Designing a minibinder against a glycine/D-amino acid oxidase

The surface this binder covers is a mixed patch of helix, strand and loop, where exposed hydrophobic side chains lie beside glutamates and an arginine. It belongs to a deaminating glycine/D-amino acid oxidase from Actinomycetota, and the binder is a helical miniprotein of 77 residues. All structures and outcomes here are computed, and none has been checked by experiment.

Target sequence: MSRHVIVIGSGLAGSAAARSIAQLGHRVTVLERFEESHLRGSSHGTERVFRLTYDDPKYIQLGLEALSGWARLSEETGAPLLHQVGMLDYGDAGVLATLEESCASNGVELERISQRDASLRWGGIKFDSDVLLQPVGGWIAADLALKAFASSAKRSGAEFHYHSPVLSIAKVRSGGWSVETQGDTLAADAVVVTTAGWTHELLSEVIDERFEVPPIKVTTEVVAYFERRDASLWPSFCHHLEPEIYGLPSPDGLVKIAEHGSGAETHPDERSFEPDAATIQRLEEYARDCLPGIAPTAVRSATCLYASTPTDDFFIERSGSLILGVGLGGHGFKFGPALGDRIASLVTDALAEASQ

Starting binder: MSESEKKIEELAKEIKEEIKEVLSEIRNGGEENSEERYEAILESYKKVKDRINVKSVFILQYYLKELEALIEAVKKS

Co-folded model of the target and the binder:
């Protein structure tokens, strides 16, 4: 029996969930507060790292699921989503040893390359250690990916309603949910919440059967883009120092770098779009000292929001037929198709439970 | 994993190791027959690519691209 599922939010988790749920044969309505391609989560043309290098086995396994999922999404849509430029981890020897051990224990081989040999292969980077190479890694074309998820979901019958802020949700006594938008009220058998930093506001008045949704901290993160000096090959990379610096090539011929986890706390409706000048200066200093392959004056910068749980773990849970996919922080994008499938599995469980 | 799946994945591993050997030889100045070895490796890859898991396909594609690029760079020198 086909059921109606409402997905609130059309970012990564929402669009990926909508695809996976619609592919199961359910009626899906996606409600997005803003316009298609809005800047309030990820910016147009964003590039996101793809890597399997985690110390936590659950993220290695989720990454392997996502690798297969990105391949399927590319096949379904014809979109070139995963760009395998390689992923490099280098710096602190203890971190590298941990990554080697965790990846090997979970069926992911890394190639250890000497500092000298790495310098010959990636002349744009000044390495301070041996380098761990992950050949499957690289970057995801994030804006194209969001379009691909939505397109695939629509091909399976999902409807996307933009400029449709959800004002409230309420459990219906006969079962299911009532979802109030501007000028309409919709009925659903299950509700999927993917509202990131707006989640606690949305759920503040939901009555009965609440489960403990962790606090969600919203931070404004800064990225900076630099011109390449030459035709050197550019991988995605993470330099394990304090703070960690990560970087990746962009499709417009720049190199993007950022500090990991240094952003200031904010509210998503009150965020500044102005990048922090002190952070840009630190990134320019890092580029000058450590990235000889780029001109160390940023030519573009941007901000983005991370919505993180206290442990930086994702919150993918349900209570009855209310499903949450939130808390993706700064590292959730790479897992997109796997997150969609996990949310769809929770929807399946919720709908089966309701029939009992 | 079935025994058949284990065997095909071992072939992918052997192809990967052969690519890495050729890469090492070129980097150390021994590039005799590198184009012929690349073509042979590419033929072996084509025989397995539809039968191996996605991770193995991505790994082999990465190394094949690296080998092709290195061969081309040597030609220009």
């Amino acid at each position: 029996m086909s059921r109606h599922v409402i997905v609130i939010g059309s970012g990564l988790a929402g669009s990926a969930a909508a695809r996976s749920i619609a592919q199961l044969g359910h009626r899906v309505t996606v409600l997005e507060r803003f316009e298609e391609s809005h800047l309030r989560g990820s910016s147009h043309g964003t590039e996101r790292v793809f890597r399997l290098t985690y110390d936590d086995p659950k993220y290695i396994q989720l990454g392997l699921e996502a690798l297969s999922g990105w391949a399927r999404l590319s096949e379904e849509t014809g979109a070139p989503l995963l760009h395998q430029v390689g992923m490099l981890d280098y710096g602190d020897a203890g971190v590298l040893a941990t990554l080697e051990e965790s990846c090997a224990s979970n069926g992911v081989e890394l190639e250890r390359i000497s500092q000298r040999d790495a310098s010959l292969r990636w002349g744009g980077i000044k390495f301070d250690s041996d380098v761990l190479l992950q050949p499957v890694g690289g970057w995801i074309a994030a804006d194209l990916a969001l379009k691909a998820f939505a397109s695939s979901a629509k091909r399976s019958g999902a409807e996307f309603h933009y400029h449709s802020p959800v004002l409230s949700i309420a459990k219906v006594r006969s079962g299911g949910w009532s979802v109030e938008t501007q000028g309409d009220t919709l009925a659903a058998d299950a509700v999927v919440v993917t509202t990131a930093g707006w989640t606690h506001e949305l759920l503040s008045e939901v009555i009965d059967e609440r489960f403990e949704v962790p606090p969600i901290k919203v931070t404004t993160e800064v990225v900076a883009y630099f011109e390449r000096r030459d035709a050197s090959l550019w991988p995605s990379f993470c330099h394990h120092l304090e703070p960690e610096i990560y970087g990746l090539p962009s499709p417009d011929g720049l190199v993007k770098i950022a500090e990991h986890g240094s952003g200031a706390e904010t509210h998503p409706d009150e965020r500044s779009f102005e990048p922090d000048a002190a952070t840009i200066q630190r990134l320019e200093e890092y580029a000058r000292d450590c990235l000889p392959g780029i001109a160390p004056t940023a030519v573009r910068s941007a901000t983005c929001l991370y919505a993180s749980t206290p442990t930086d773990d994702f919150f993918i849970e349900r209570s009855g037929s209310l499903i949450l996919g939130v808390g993706l922080g700064g590292h959730g994008f790479k897992f997109g198709p796997a997150l969609g499938d996990r949310i769809a599995s929770l929807v399946t469980d919720a709908l089966a439970e309701a029939s009992q | 994993m079935s025994e058949s799946e284990k065997k095909i994945e071992e072939l992918a591993k052997e192809i990967k190791e052969e690519i890495k050997e050729v890469l090492s030889e070129i980097r150390n100045g021994g590039e005799e027959n590198s184009e012929e070895r690349y073509e042979a490796i590419l033929e072996s890859y084509k025989k397995v690519k539809d039968r191996i898991n996605v991770k193995s396909v991505f790994i082999l594609q990465y190394y094949l691209k690296e080998l092709e690029a290195l061969i081309e760079a040597v030609k220009k020198s």

In the starting model, helix 3 of the binder makes most of the contacts. Its Val54, Lys55, Phe58 and Ile59 cover the region around target Leu67 and Val136, while Tyr62 and Tyr63 rest on target Pro135. Tyr63 also hydrogen-bonds to target Glu111, and Glu66 forms a salt bridge with target Arg121. From helix 1, Lys16 pairs with target Glu109 and Arg27 lies against Arg121.

Each mutant is built on the best design so far, called the current lead, and compared with it. The starting binder is the first lead.

1. Ile59Trp with Tyr63Asp ranks far worse, and the starting binder stays the current lead. In the lead, Ile59 packs against target Val136, and Tyr63 lies on target Pro135 while hydrogen-bonding to Glu111. The mutant cannot be placed reliably on the target, so it has no new contacts to inspect. Tryptophan may be too bulky for its site, and aspartate both removes a ring and brings negative charge toward Glu111. Either could be responsible.

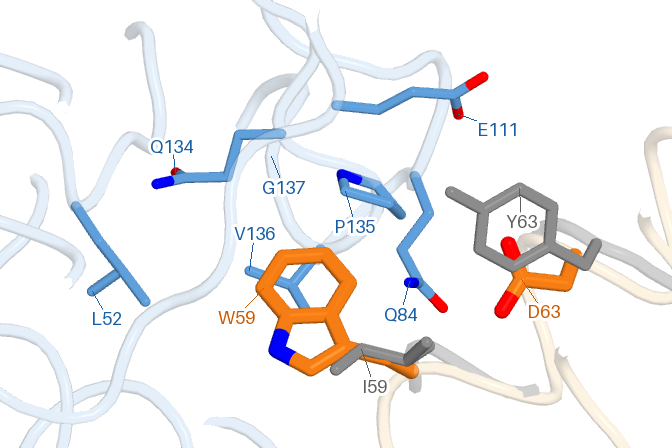
Ile59Trp and Tyr63Asp laid onto the earlier pose near target Glu111, Pro135 and Val136, with old side chains in gray, new ones in orange and target residues in blue. Throughout, dashed lines are the polar contacts of just the one model drawn; the text goes by what most predictions agree on, which may be fewer bonds.

2. With Ile41Ala and Phe58Tyr, the modelled interface improves, and both replacements pass into the current lead. Position 41, in helix 2, makes no lasting contact with the target as either residue. Tyr58 covers the same target residues as the phenylalanine (Leu67, Ala71, Leu82, Gln84 and Val136), although the backbone hydrogen bond to Gln84 is absent from this model. Nearby, binder Tyr62 picks up target Val85. These small shifts do not clearly explain the gain, and neither replacement can be credited separately.

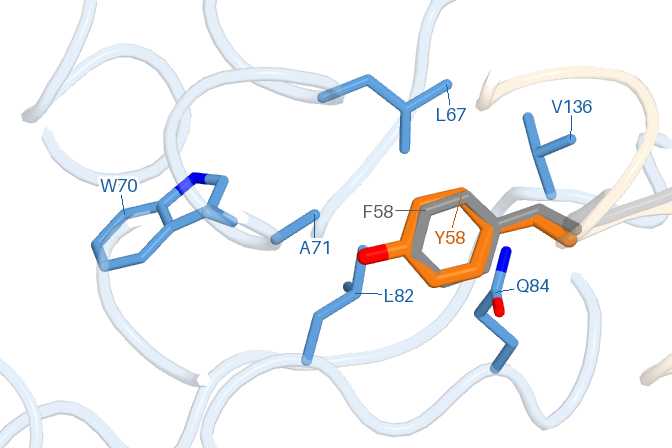
Phe58Tyr among target Leu67, Ala71, Leu82, Gln84 and Val136.

3. The pair Arg27Ile and Glu66Asp is predicted to destabilize the complex severely, and it is dropped. Both original residues meet target Arg121: Arg27 packs against it despite their shared positive charge, and Glu66 forms a salt bridge with it. Relieving the repulsion might seem helpful, yet the mutant finds no dependable binding position. Aspartate is one carbon shorter than glutamate and may not reach the arginine, or the packing of Arg27 may matter more than its charge suggests.

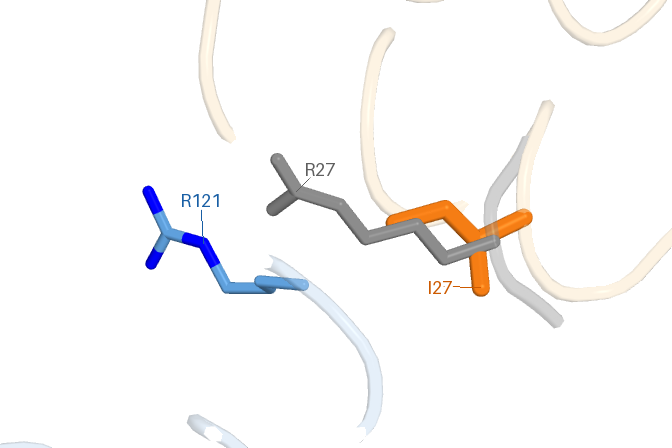
Arg27Ile laid onto the earlier pose beside target Arg121.

4. Tyr62Glu plus Tyr63His is far inferior by the score, leaving the current lead unchanged. Binder Tyr62 spreads over target Val85, Gly86, Leu133 and Pro135, with Tyr63 alongside on Pro135 and bonded to Glu111. Once both are replaced, the prediction no longer settles on a pose. A carboxylate is a poor cover for a largely nonpolar surface, and histidine is smaller and more polar than tyrosine, so both changes plausibly contribute.

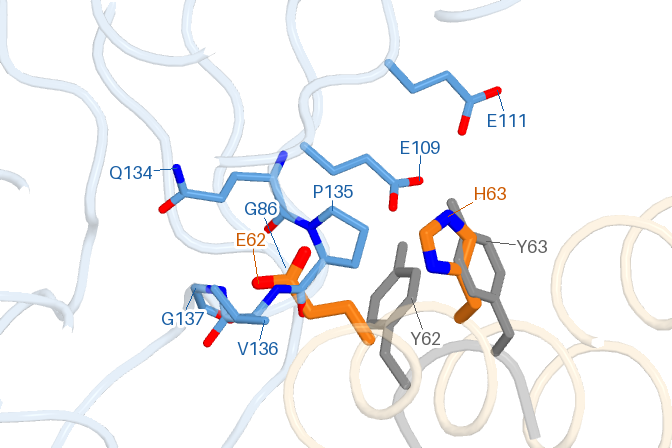
Tyr62Glu and Tyr63His laid onto the earlier pose near target Gly86, Glu111 and Pro135.

5. Lys55Gln ranks better and joins the current lead. The lysine packs on target Leu67 and hydrogen-bonds to the backbone of Gly107. Glutamine gives up that packing but bonds to the backbone of both Gly107 and Glu109. Its amide can donate and accept hydrogen bonds, which probably suits this exposed loop backbone. The neighbors adjust too: binder Val54 now touches Leu67, Ile59 reaches Glu109, and Tyr58 loses contact with target Ala71.

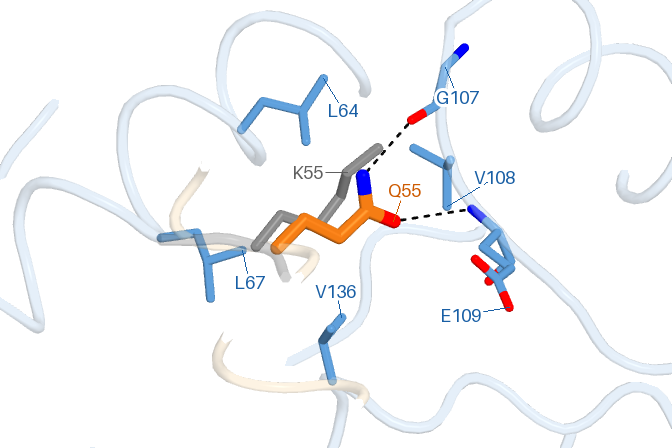
Lys55Gln with target Leu67, Gly107, Val108 and Glu109.

6. Tyr58Gly is predicted to stabilize the complex, so the current lead now carries Gly58. In the preceding lead, the tyrosine packs on target Leu67, Leu82, Gln84 and Val136 and again shows the backbone hydrogen bond to Gln84. Glycine only grazes Gln84 and Val136, while binder Ile59 gains contact with target Pro135. The result is surprising, since glycine removes packing and usually weakens a helix. Losing the ring may let helix 3 seat more comfortably, but the contacts offer only a hint of that.

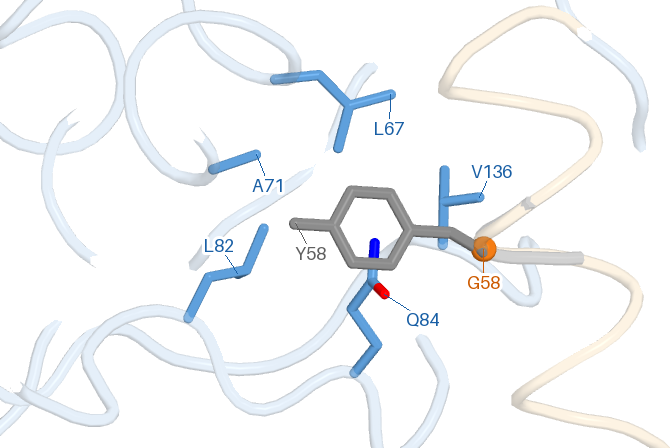
Tyr58Gly facing target Leu67, Leu82, Gln84 and Val136.

7. Ile59Val leaves the ranking about where it is, and the current lead keeps Ile59. Valine packs on target Glu109 and Pro135 just as isoleucine does, and binder Gln55 adds packing against target Val108, Glu109 and Val136. The two side chains are both branched and hydrophobic, and the extra carbon of isoleucine appears dispensable here.

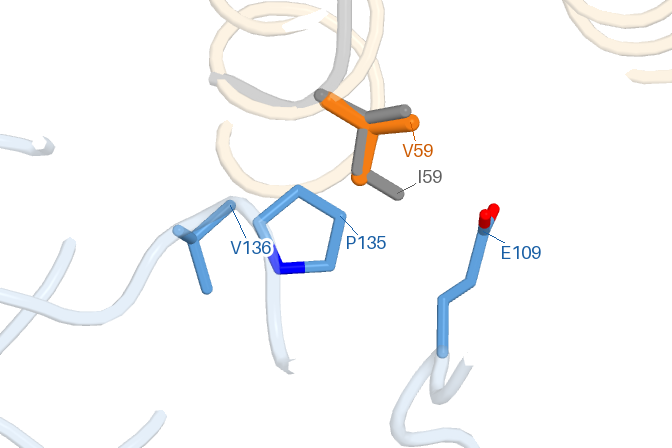
Ile59Val beside target Glu109, Pro135 and Val136.

8. Ala69Tyr scores about level with the current lead and is not adopted. Alanine, toward the end of helix 3, has no persistent contact with the target, whereas tyrosine is long enough to pack on target Leu233. That added contact at the edge of the site is apparently too little to matter by itself.

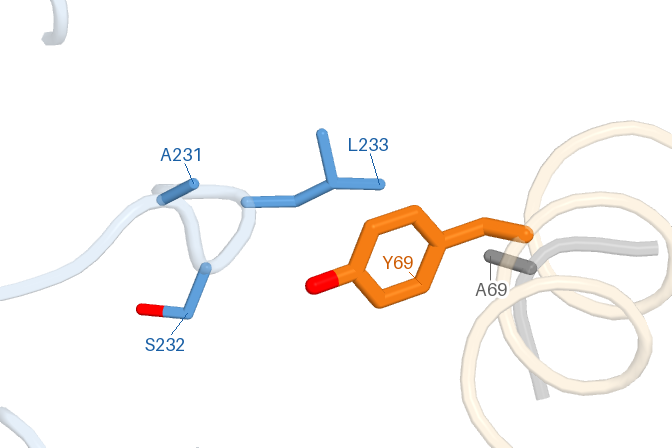
Ala69Tyr next to target Ala231, Ser232 and Leu233.

9. With Tyr63Lys, the modelled interface deteriorates sharply, and Tyr63 is retained. Tyrosine both packs on target Pro135 and hydrogen-bonds to Glu111. Lysine could in principle form a salt bridge with that glutamate, but no trustworthy pose emerges. Because this is a single replacement, it shows that changing position 63 is enough to upset the predicted complex. The likely reason is that a flexible, charged chain cannot stand in for a flat ring that covers the proline and holds a hydroxyl in place.

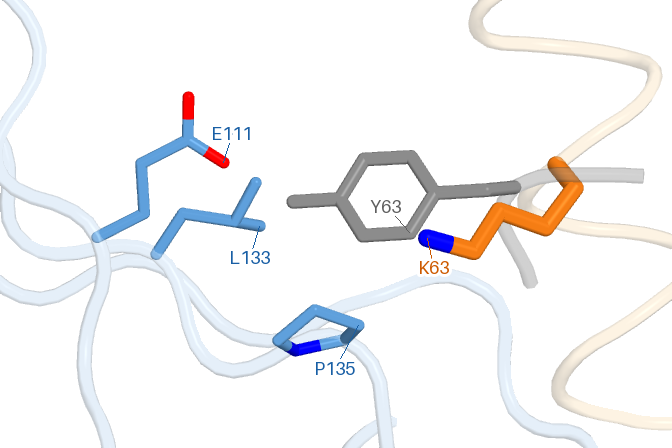
Tyr63Lys near target Glu111, Leu133 and Pro135.

10. Gln55Tyr is neither superior nor inferior by the score, so Gln55 stays. Tyrosine keeps the hydrogen bond to the backbone of target Glu109, loses the one to Gly107, and packs on target Leu52, Leu64, Leu67 and Val136. Elsewhere, binder Lys20 switches its salt bridge from target Glu111 to Glu109. Binder Lys16 gains packing on Glu109 as Ile59 loses it, and Val54 reaches target Ala71. The added hydrophobic contact seems to be offset by what is given up.

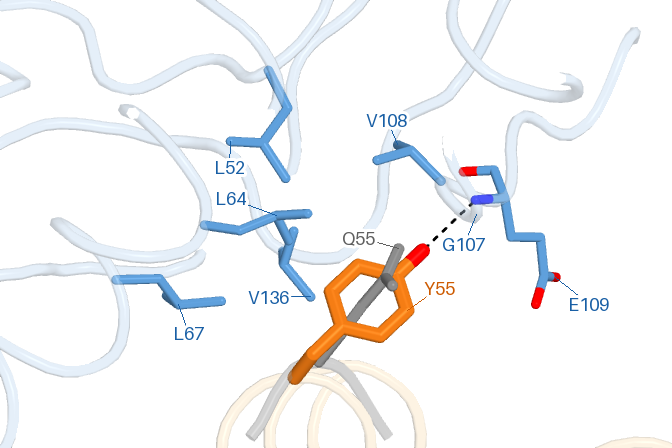
Gln55Tyr with target Leu52, Leu64, Leu67, Gly107, Glu109 and Val136.

11. Lys65Leu together with Ala69Tyr ranks better, and the current lead takes both. Neither original residue holds a regular contact with the target. Now Leu65 packs on target Val85 and Leu233, while Tyr69, one helical turn along, packs on Ser232 and Leu233. Since Ala69Tyr alone makes no real difference on the same lead, the gain appears to need Leu65, whose nonpolar side chain suits those hydrophobic partners. Whether leucine would do as well without the tyrosine is untested.

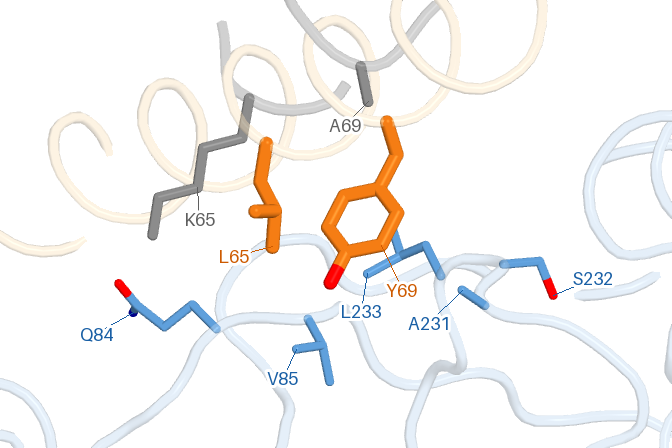
Lys65Leu and Ala69Tyr by target Val85, Ser232 and Leu233.

12. Val54Ala combined with Tyr63His ranks much worse and is discarded. In the current lead, Val54 sits on target Leu67 and Ser68, and Tyr63 packs on target Leu133 and Pro135 while bonding to Glu111. The mutant's placement is too uncertain to yield contacts. Given the result with lysine at 63, losing the tyrosine could be explanation enough, so the cost of trimming Val54 remains unknown.

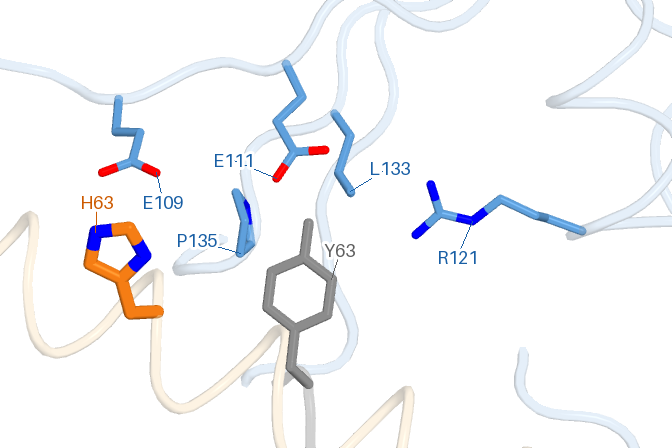
Tyr63His laid onto the earlier pose near target Glu111, Leu133 and Pro135.

13. For Ile59Ala with Glu66Leu, the prediction is a strongly destabilized complex, and the current lead stands. Ile59 packs on target Glu109 and Pro135, while Glu66 pairs with target Arg121 and touches Leu233. The mutant has no convincing docked arrangement. Alanine may be too small to fill a site where valine suffices, and leucine cannot form the salt bridge. Both mutants that alter Glu66 fare badly, but each carries another replacement that could be the cause.

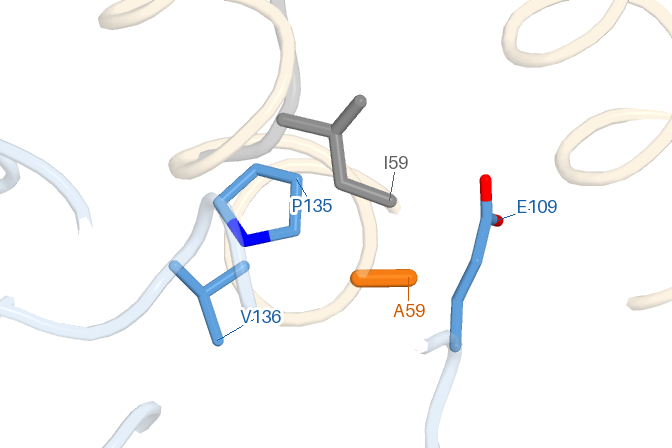
Ile59Ala laid onto the earlier pose beside target Glu109, Pro135 and Val136.

14. Lys16Phe is markedly inferior by the score, and Lys16 is kept. The lysine reaches from helix 1 to form a salt bridge with target Glu109, while phenylalanine makes no sustained contact with the target. With nothing else replaced, the simplest reading is that this charge pair is an important support for the modelled interface.

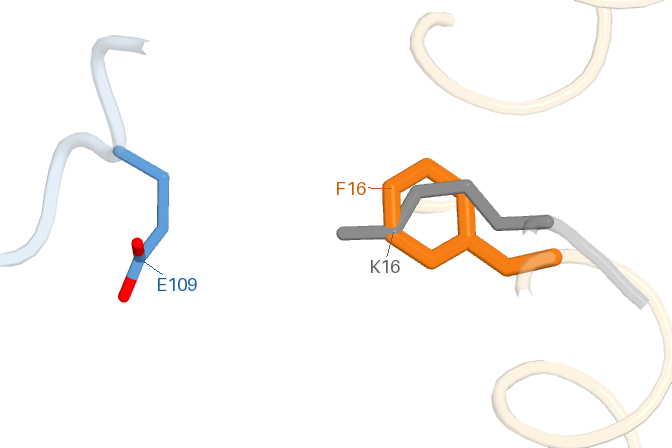
Lys16Phe near target Glu109.

The best design overall is mutant 11, which differs from the start by Ile41Ala, Lys55Gln, Phe58Gly, Lys65Leu and Ala69Tyr. It ranks far better than the starting binder, and its interface is predicted with confidence.

Final binder: MSESEKKIEELAKEIKEEIKEVLSEIRNGGEENSEERYEAALESYKKVKDRINVQSVGILQYYLLELEYLIEAVKKS

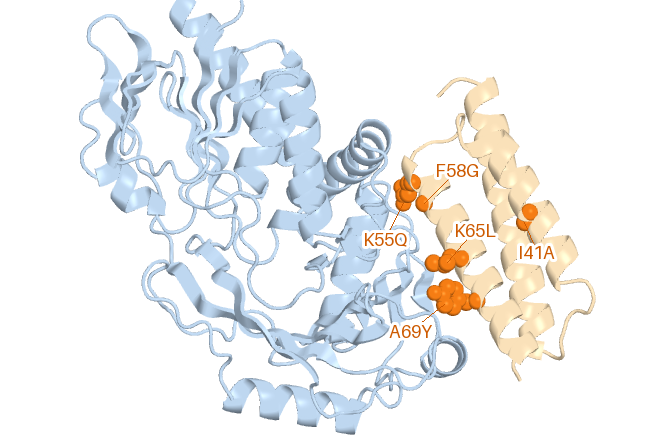
The whole final complex, with the target in pale blue, the binder in pale orange and the side chains that differ from the start as orange spheres.

The predictions favor a binder that lays a helix across the target's nonpolar patches and matches the charges beside them. The clearest preferences are for tyrosine at binder position 63, covering target Leu133 and Pro135 and bonding to Glu111, and for lysine at 16, paired with Glu109. Tyr62 on the nonpolar surface and Glu66 opposite Arg121 also look worth keeping, though they were changed only in pairs.

Around that core, the models favor isoleucine or valine at 59, glutamine or tyrosine at 55 against the target's loop backbone, and Leu65 with Tyr69 over Val85 and Leu233. Position 58 needs no ring and ranks best as glycine among the residues tried. They argue against swapping the central tyrosines for charged or smaller polar residues and against removing the salt bridges, and they show that extra contact alone need not improve predicted binding.